Student: Which surface of the target does this antibody Fv cover?

Tutor: The target is a DsrE family protein from Acidithiobacillaceae, and the Fv covers the end of a helix along with neighbouring loops and strands. The structures and binding effects, however plausible, are computed rather than measured.

Student: Here is the target: MQWTVLIRSVAGSESNPVLHALRTAIAALADDIQVKVFFLEAAVEVLRSGAQTAHAVHHDLLAEIRELGGEIHVIVLPNDAGDPFLPGVKIGNMATLVRSMKSSDQVISF

And here is the starting design: VH: EVQLVQSGAEVKKPGSSVKVSCKASGGTLSNHAISWVRQAPGQGLEWMGGIVPIYGKINYAQKFQGRVTITADESTSTAYMELSSLRSEDTAVYYCARGEPDTSELDIWGQGTLVTVSS VL: NFMLTQPHSVSESPGKTVTISCTRSSGNIIWSFVYWYQQRPGSAPTTVIYRNKQRASGVPDRFSGSIDSSSNSASLTISGLKTEDEADYYCQSDDDSTDDVVFGGGTKLTVL

Backbone model:
């Protein structure tokens, strides 16, 4: 069984949607469900290597997701000029996302 | 069901080249990564390089840089590895392996091709 | 470049549990996935564990993978050992920056 977890929401110290998405992914992984997490739009800023201080809790949850075998993907515009992403984040495109969605039993958006 | 079928065993002289083929049967290579891994007699596995055709990406292990050439022909679902300037220590079984293009996993392995380099 | 260090050999009796370690020399093991392969004599390797903990199709649940980030290591655990489990086992990971593939030196499992 596989889930695709899609995260588009703006992240911040007061934002619950990104936190809930990551905790949902961890719970699914703990129940032996394959999980592929895709960050796009405003949510990609959580994955920037320079965002450690602002998003420490999110980065801890991302490490746990990877330890459990969950995949972390990011989709950005071709001209992305932001800081590099964290180690282990895979840069993909919309075709990568569609393939994950087609092979998943559930697609969940936050 | 996909299988990787490799070309047959070869005996080569030092200084020559060998080209090993790896054909996907019952599937394609177009959306996959293909790696080449060798194993000398009694030794462990050694990664030589790989190709991800959909990304146009080729990586070579530093040890083999300049001697190895990896290519793929998507129309025939066949990958190739050519190793030049052969030495006796290149005697090994050469495997091809297929995996996901976004990870380093190797999920389907060919049967191996024995290349013997002797004078 | 980094290395993956495995014990050269391990042995244990049928029905018992064995653990094979795989220690990464540099870089944080949690930022790359670890894969485990089984190789019987005269055969090509086959995958037993994907992405740290995921069992390959057809692999019994007595095979399990784990990560210990504090020791920068991975482990393959085989419980309820059977004589058919006798094989060489390799861990594999990658260099996050170059995508180079690195294998451990391999561990020969003997089931006595």
């Amino acid at each position: 069984m596989q889930w695709t977890v899609l995260i588009r929401s703006v992240a911040g110290s007061e934002s619950n949607p990104v936190l809930h998405a990551l905790r949902t992914a961890i719970a699914a992984l703990a129940d032996d469900i394959q999980v592929k997490v895709f960050f796009l739009e405003a949510a990609v800023e959580v994955l920037r290597s320079g965002a450690q201080t602002a998003h420490a809790v999110h980065h801890d949850l991302l490490a746990e997701i990877r330890e459990l075998g969950g995949e972390i993907h990011v989709i950005v515009l071709p001209n992305d000029a932001g800081d590099p992403f964290l180690p282990g984040v895979k840069i993909g495109n919309m075709a990568t996302l569609v393939r994950s969605m087609k092979s998943s039993d559930q697609v969940i958006s936050f | 069901e996909v299988q990787l079928v490799q070309s047959g065993a070869e005996v080569k002289k030092p200084g020559s080249s060998v080209k090993v083929s790896c054909k996907a049967s019952g599937g394609t290579l177009s959306n996959h990564a293909i790696s080449w891994v060798r194993q000398a007699p009694g030794q462990g596995l050694e990664w030589m390089g790989g190709i991800v055709p959909i990304y146009g990406k080729i990586n070579y292990a530093q040890k083999f840089q300049g001697r190895v050439t990896i290519t793929a022909d998507e129309s025939t679902s066949t990958a190739y590895m050519e190793l030049s300037s052969l030495r006796s220590e290149d005697t090994a079984v050469y495997y091809c392996a297929r995996g996901e293009p976004d990870t380093s996993e190797l999920d389907i392995w060919g049967q191996g091709t024995l290349v013997t380099v002797s004078s | 470049n980094f290395m993956l260090t495995q014990p050269h050999s391990v042995s244990e009796s049928p029905g018992k549990t064995v653990t094979i370690s795989c220690t990464r020399s540099s870089g944080n093991i949690i930022w790359s996935f670890v894969y485990w392969y089984q190789q019987r004599p005269g055969s090509a390797p086959t995958t037993v564990i994907y992405r740290n903990k995921q069992r390959a199709s057809g692999v019994p649940d007595r095979f399990s993978g784990s990560i210990d980030s504090s020791s920068n290591s991975a482990s393959l655990t085989i419980s309820g050992l059977k004589t058919e489990d006798e094989a060489d086992y390799y861990c594999q990971s990658d260099d996050d920056s170059t995508d180079d593939v690195v294998f451990g030196g391999g561990t020969k499992l003997t089931v006595l």

Numbering runs sequentially along each chain. VL Trp31 lies against target Arg66 and Pro87, and its backbone hydrogen-bonds to Arg66. How does VL W31D affect affinity?

Tutor: Predicted affinity decreases. No reliable pose emerges, but a small, charged aspartate is probably a poor replacement for a broad ring against arginine and proline.

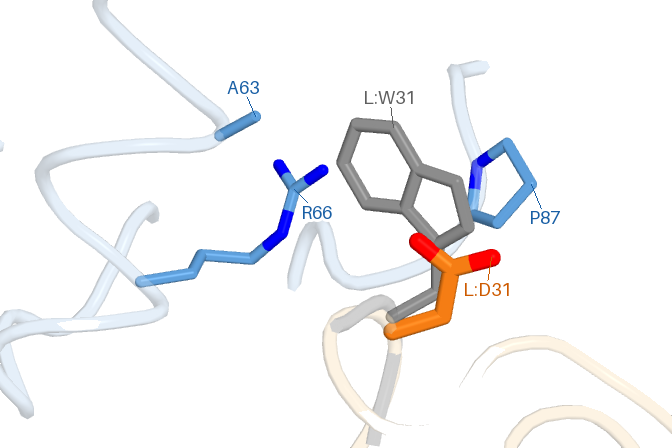
VL W31D is shown with the old side chain gray, the new one orange, and target Ala63, Arg66 and Pro87 blue. Throughout, dashed lines are the polar contacts of just the one model drawn; some don't hold up in repeat predictions, and the text doesn't count them.

Student: Would VL W31Y, at the same tryptophan, disrupt binding?

Tutor: No, predicted binding looks about the same, and Trp31 stays. Tyrosine keeps the contact with target Pro87 but not Arg66. Other contacts shift, including a new salt bridge from VH Glu100 to target Lys36, which may compensate.

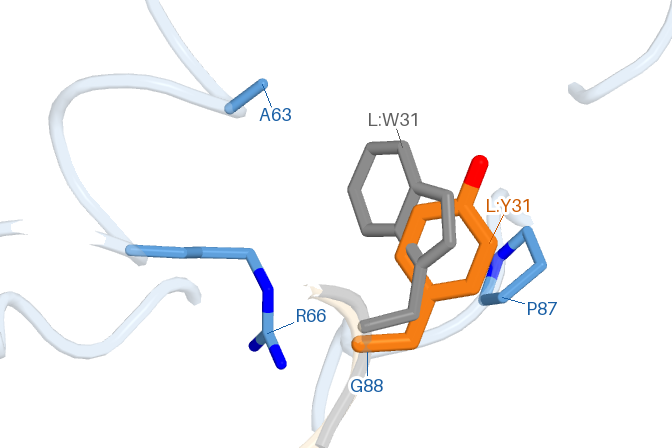
VL W31Y is shown with target Ala63, Arg66, Pro87 and Gly88.

Student: VL Phe33 rests on target Arg66, Gly69, Gly70 and Glu71. Which way does binding move with VL W31Y and F33Y together?

Tutor: Sharply downward in the prediction, with no dependable pose. Since W31Y alone is tolerated, suspicion falls on F33Y.

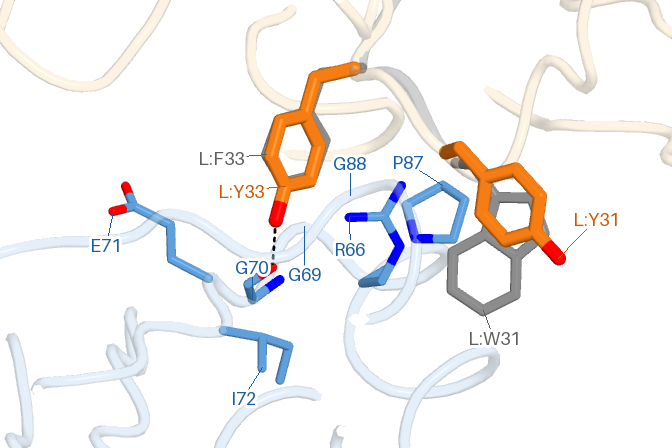
VL W31Y and F33Y are shown with target Arg66, Gly69, Gly70, Glu71 and Pro87.

Student: Does VL W31I, replacing the ring against target Arg66 and Pro87, outperform the best design so far?

Tutor: No, it is predicted to underperform badly, and its placement is uncertain. With tyrosine tolerated and both aspartate and isoleucine worse, this position seems to want an aromatic face rather than mere hydrophobicity.

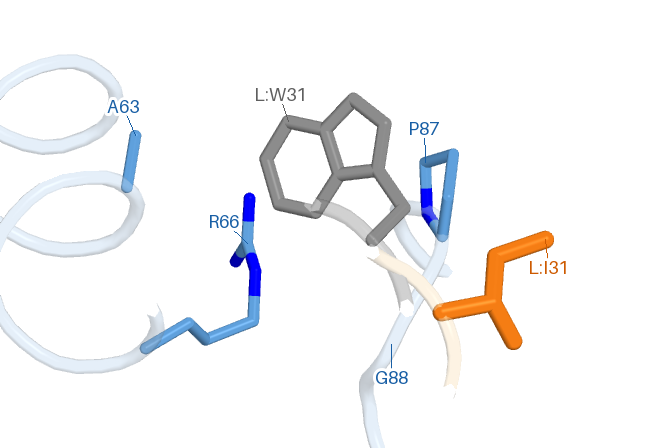
VL W31I is shown with target Ala63, Arg66, Pro87 and Gly88.

Student: Is VL F33Y alone, on the ring covering target Gly69 and Gly70, bad news?

Tutor: Yes, predicted binding suffers greatly, enough to account for the double mutant. There is no trustworthy pose to inspect, but glycines let a ring approach the backbone closely, perhaps leaving no room for an added hydroxyl.

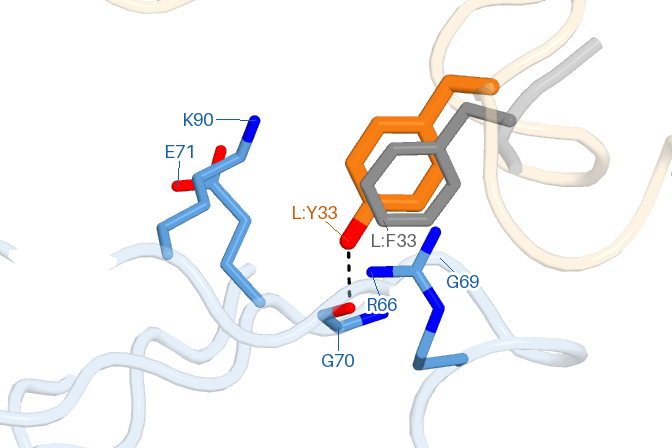
VL F33Y is shown with target Arg66, Gly69, Gly70 and Glu71.

Student: VL Lys53 leans on target Leu68. What does VL K53R do to affinity?

Tutor: Predicted affinity increases, making this the best design so far. Arginine keeps the Leu68 contact and adds a salt bridge to target Asp32, while VL Asn52 gains a hydrogen bond to the target's Glu67 backbone. The charge is unchanged, so the longer reach of the guanidinium group probably matters.

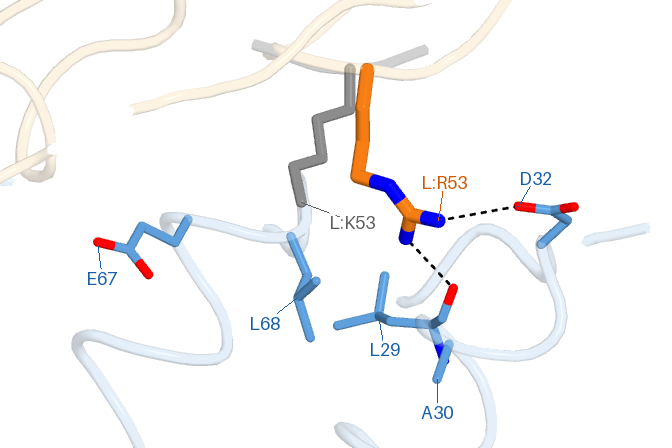
VL K53R is shown with target Leu29, Asp32, Glu67 and Leu68.

Student: With K53R carried forward, VH Asp102 touches target His73, and VL Phe33 covers the glycine loop. Would VH D102E with VL F33N disrupt binding?

Tutor: Yes, modelled binding is severely disrupted, leaving no convincing pose. A polar asparagine may suit the ring's site poorly, but neither substitution appears alone, so the blame cannot be assigned.

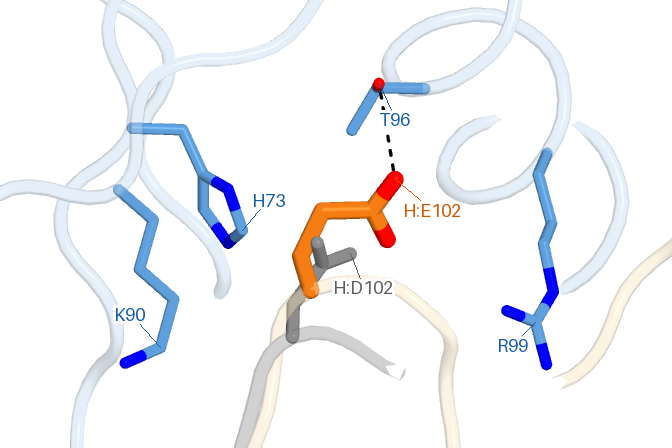
VH D102E is shown with target His73, Lys90, Thr96 and Arg99.

Student: VL Ile30 now sits against target Glu67. In which direction does VL I30E move binding?

Tutor: Steeply downward, by the prediction. The pose is unresolved, though repulsion between neighbouring glutamates is a reasonable guess.

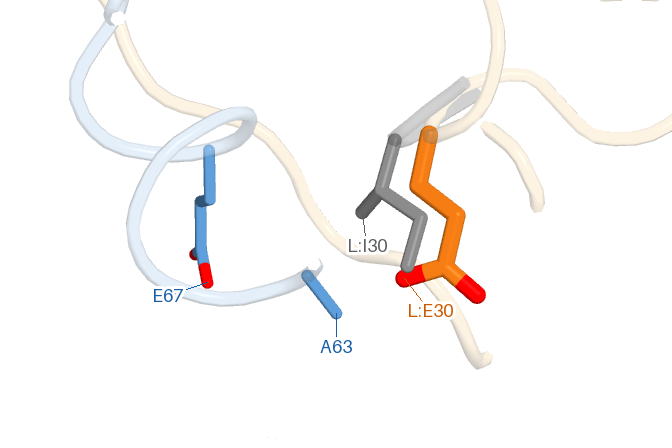
VL I30E is shown with target Ala63 and Glu67.

Student: VL Gln54 only grazes target Leu29, Gln34, Leu68 and Gly69, while VL Asp99 forms a salt bridge with target Lys90. Does VL Q54F with D99E outperform the best design so far?

Tutor: Yes, it is predicted to, and both substitutions carry forward. VL Phe54 settles on target Gln34 and Gly69, whereas VL Glu99 hardly reaches Lys90. VL Tyr50 and Arg51 gain hydrogen bonds to target Gln34 and the Gly69 backbone, respectively. The ring plausibly fills a loosely occupied space, though its contribution is not isolated.

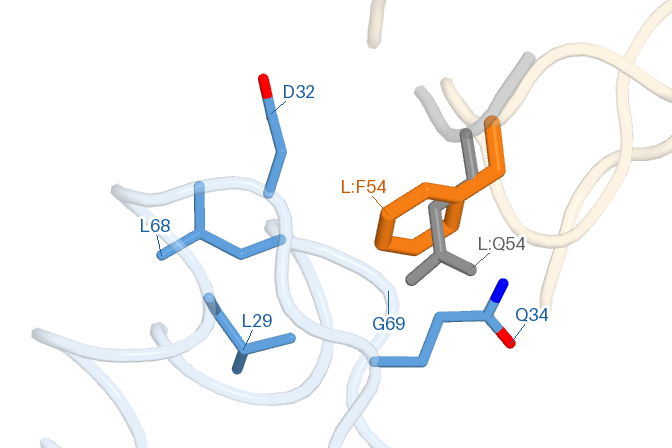
VL Q54F is shown with target Leu29, Gln34, Leu68 and Gly69.

Student: VL Arg53 now pairs with target Asp32, touches Leu68, and hydrogen-bonds to the target backbone at Leu29 and Leu68. Is VL R53Y bad news?

Tutor: Yes, computed binding suffers heavily, and no clear pose remains. Tyrosine lacks the positive charge and presumably cannot reproduce those backbone bonds.

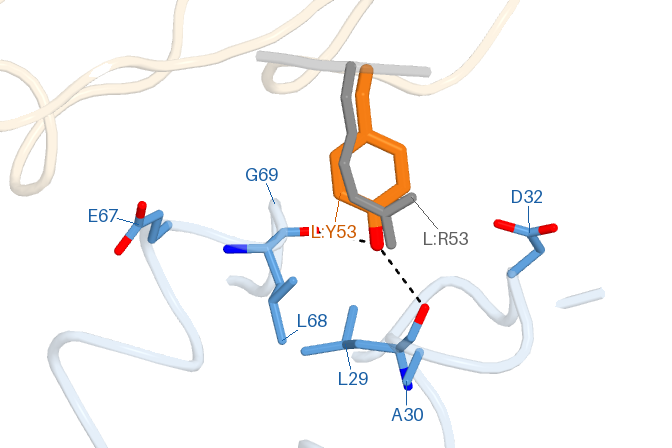
VL R53Y is shown with target Leu29, Asp32 and Leu68.

Student: VL Arg51 forms a salt bridge with target Glu71 and hydrogen-bonds to Gln34 and the Gly69 backbone. VL Asn52 bonds to the target backbone at Arg66 and Glu67. How do VL R51H and N52Q together affect affinity?

Tutor: There is no discernible predicted effect, so this mutant is set aside. Histidine lies against target Gly69 and Glu71, and glutamine keeps the Arg66 bond while touching Gly69. VL Ile30 gains contacts with target Ala63, Arg66 and Glu67, possibly offsetting the lost bonds.

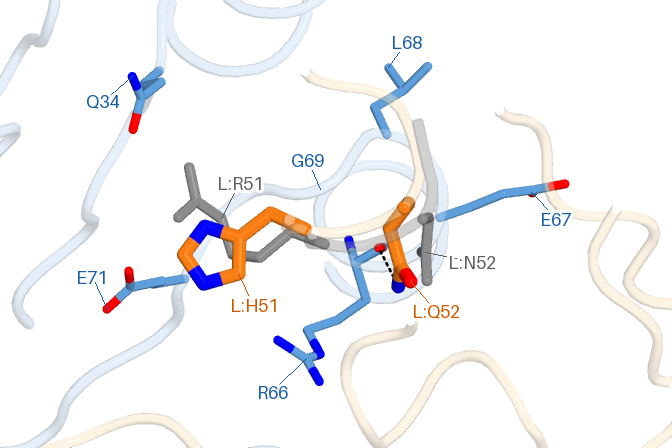
VL R51H and N52Q are shown with target Gln34, Arg66, Glu67, Gly69 and Glu71.

Student: VL Tyr50, in the framework, touches and hydrogen-bonds to target Gln34, and VL Phe33 still covers the glycine loop. Would VL F33P with Y50R disrupt binding?

Tutor: No, predicted binding looks undisturbed, and the best design so far stands. Proline makes no lasting target contact, and arginine only brushes Gln34. VL Trp31 loses packing against target Ala63 and Arg66, while VL Ile30 and VH Pro101 gain some. The contacts do not really explain why losing the ring is tolerated here.

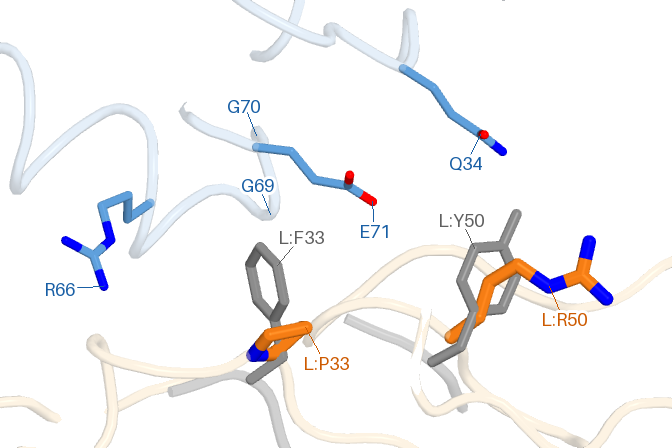
VL F33P and Y50R are shown with target Gln34, Arg66, Gly69, Gly70 and Glu71.

Student: VL Y50T with R53Y replaces the partners of target Gln34 and Asp32. Which way does binding go?

Tutor: Far downward in the prediction, without a credible pose. R53Y alone is also very damaging, so this says little about threonine.

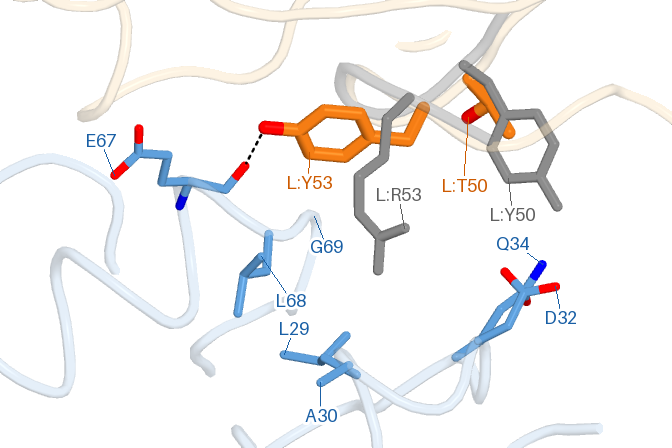
VL Y50T and R53Y are shown with target Leu29, Asp32, Gln34 and Leu68.

Student: VL Y50I with R51H replaces side chains bonded to target Gln34, Gly69 and Glu71. Does it outperform the best design so far?

Tutor: Yes, predicted binding improves, and both are kept. Isoleucine just skims target Gln34, and histidine rests on Gly69 and Glu71. VL Phe54 now reaches target Leu29, VL Trp31 reaches target Gly88, and the VL Ile30 backbone bonds to target Arg66. The pair may let its neighbours seat more closely, but neither substitution earns the credit alone.

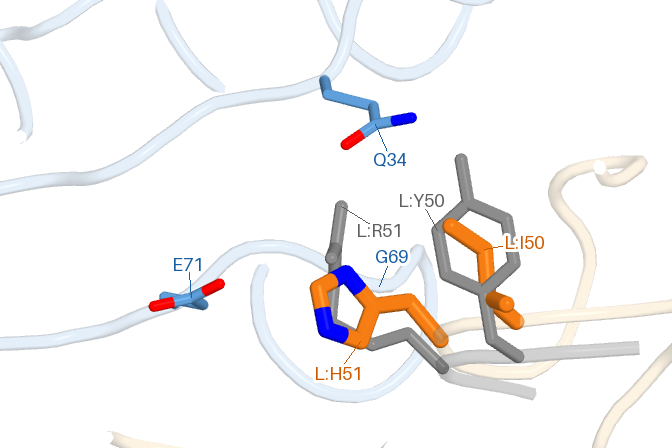
VL Y50I and R51H are shown with target Gln34, Gly69 and Glu71.

Student: Which design is best overall?

Tutor: The one carrying VL Y50I, R51H, K53R, Q54F and D99E, which has a confidently modelled interface and is predicted to bind far better than the start: VH: EVQLVQSGAEVKKPGSSVKVSCKASGGTLSNHAISWVRQAPGQGLEWMGGIVPIYGKINYAQKFQGRVTITADESTSTAYMELSSLRSEDTAVYYCARGEPDTSELDIWGQGTLVTVSS VL: NFMLTQPHSVSESPGKTVTISCTRSSGNIIWSFVYWYQQRPGSAPTTVIIHNRFRASGVPDRFSGSIDSSSNSASLTISGLKTEDEADYYCQSDDDSTEDVVFGGGTKLTVL

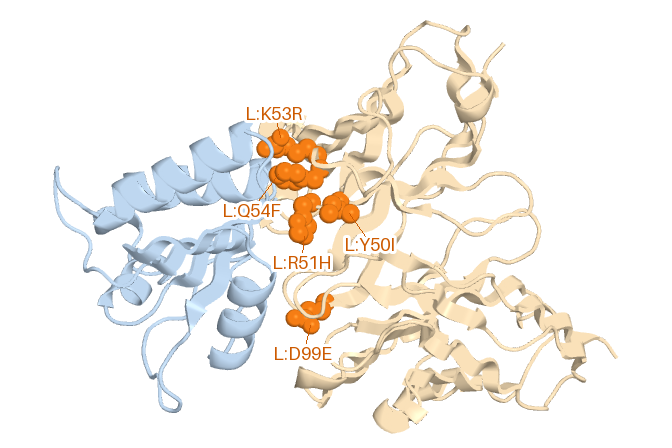
The final complex is shown with the target pale blue, the binder pale orange, and side chains that differ from the start as orange spheres.

Student: What does this target want from a binder?

Tutor: The predictions favor an interface carried mostly by VL, with rings laid across the helix end and adjoining loops. VL Trp31 covers target Arg66 and Pro87, VL Phe33 and His51 cover the target's Gly69 to Glu71 stretch, and VL Phe54 meets target Leu29 and Asp32 to Gln34. VL position 50 need not hydrogen-bond, since isoleucine serves alongside His51.

They also favor arginine at VL 53, engaging target Asp32 and nearby backbone, beside the backbone bonds made by VL Asn52. In the final model, VH Asp102 pairs with target Arg99, VL Glu99 pairs with target Lys90, and VH Tyr55 hydrogen-bonds to target Thr96 and Arg99, though their separate value is unknown.

Within VL, the predictions disfavor glutamate at 30, aspartate or isoleucine at 31, and tyrosine at 33 or 53. Even an added hydroxyl can be costly where a ring lies against the target's backbone.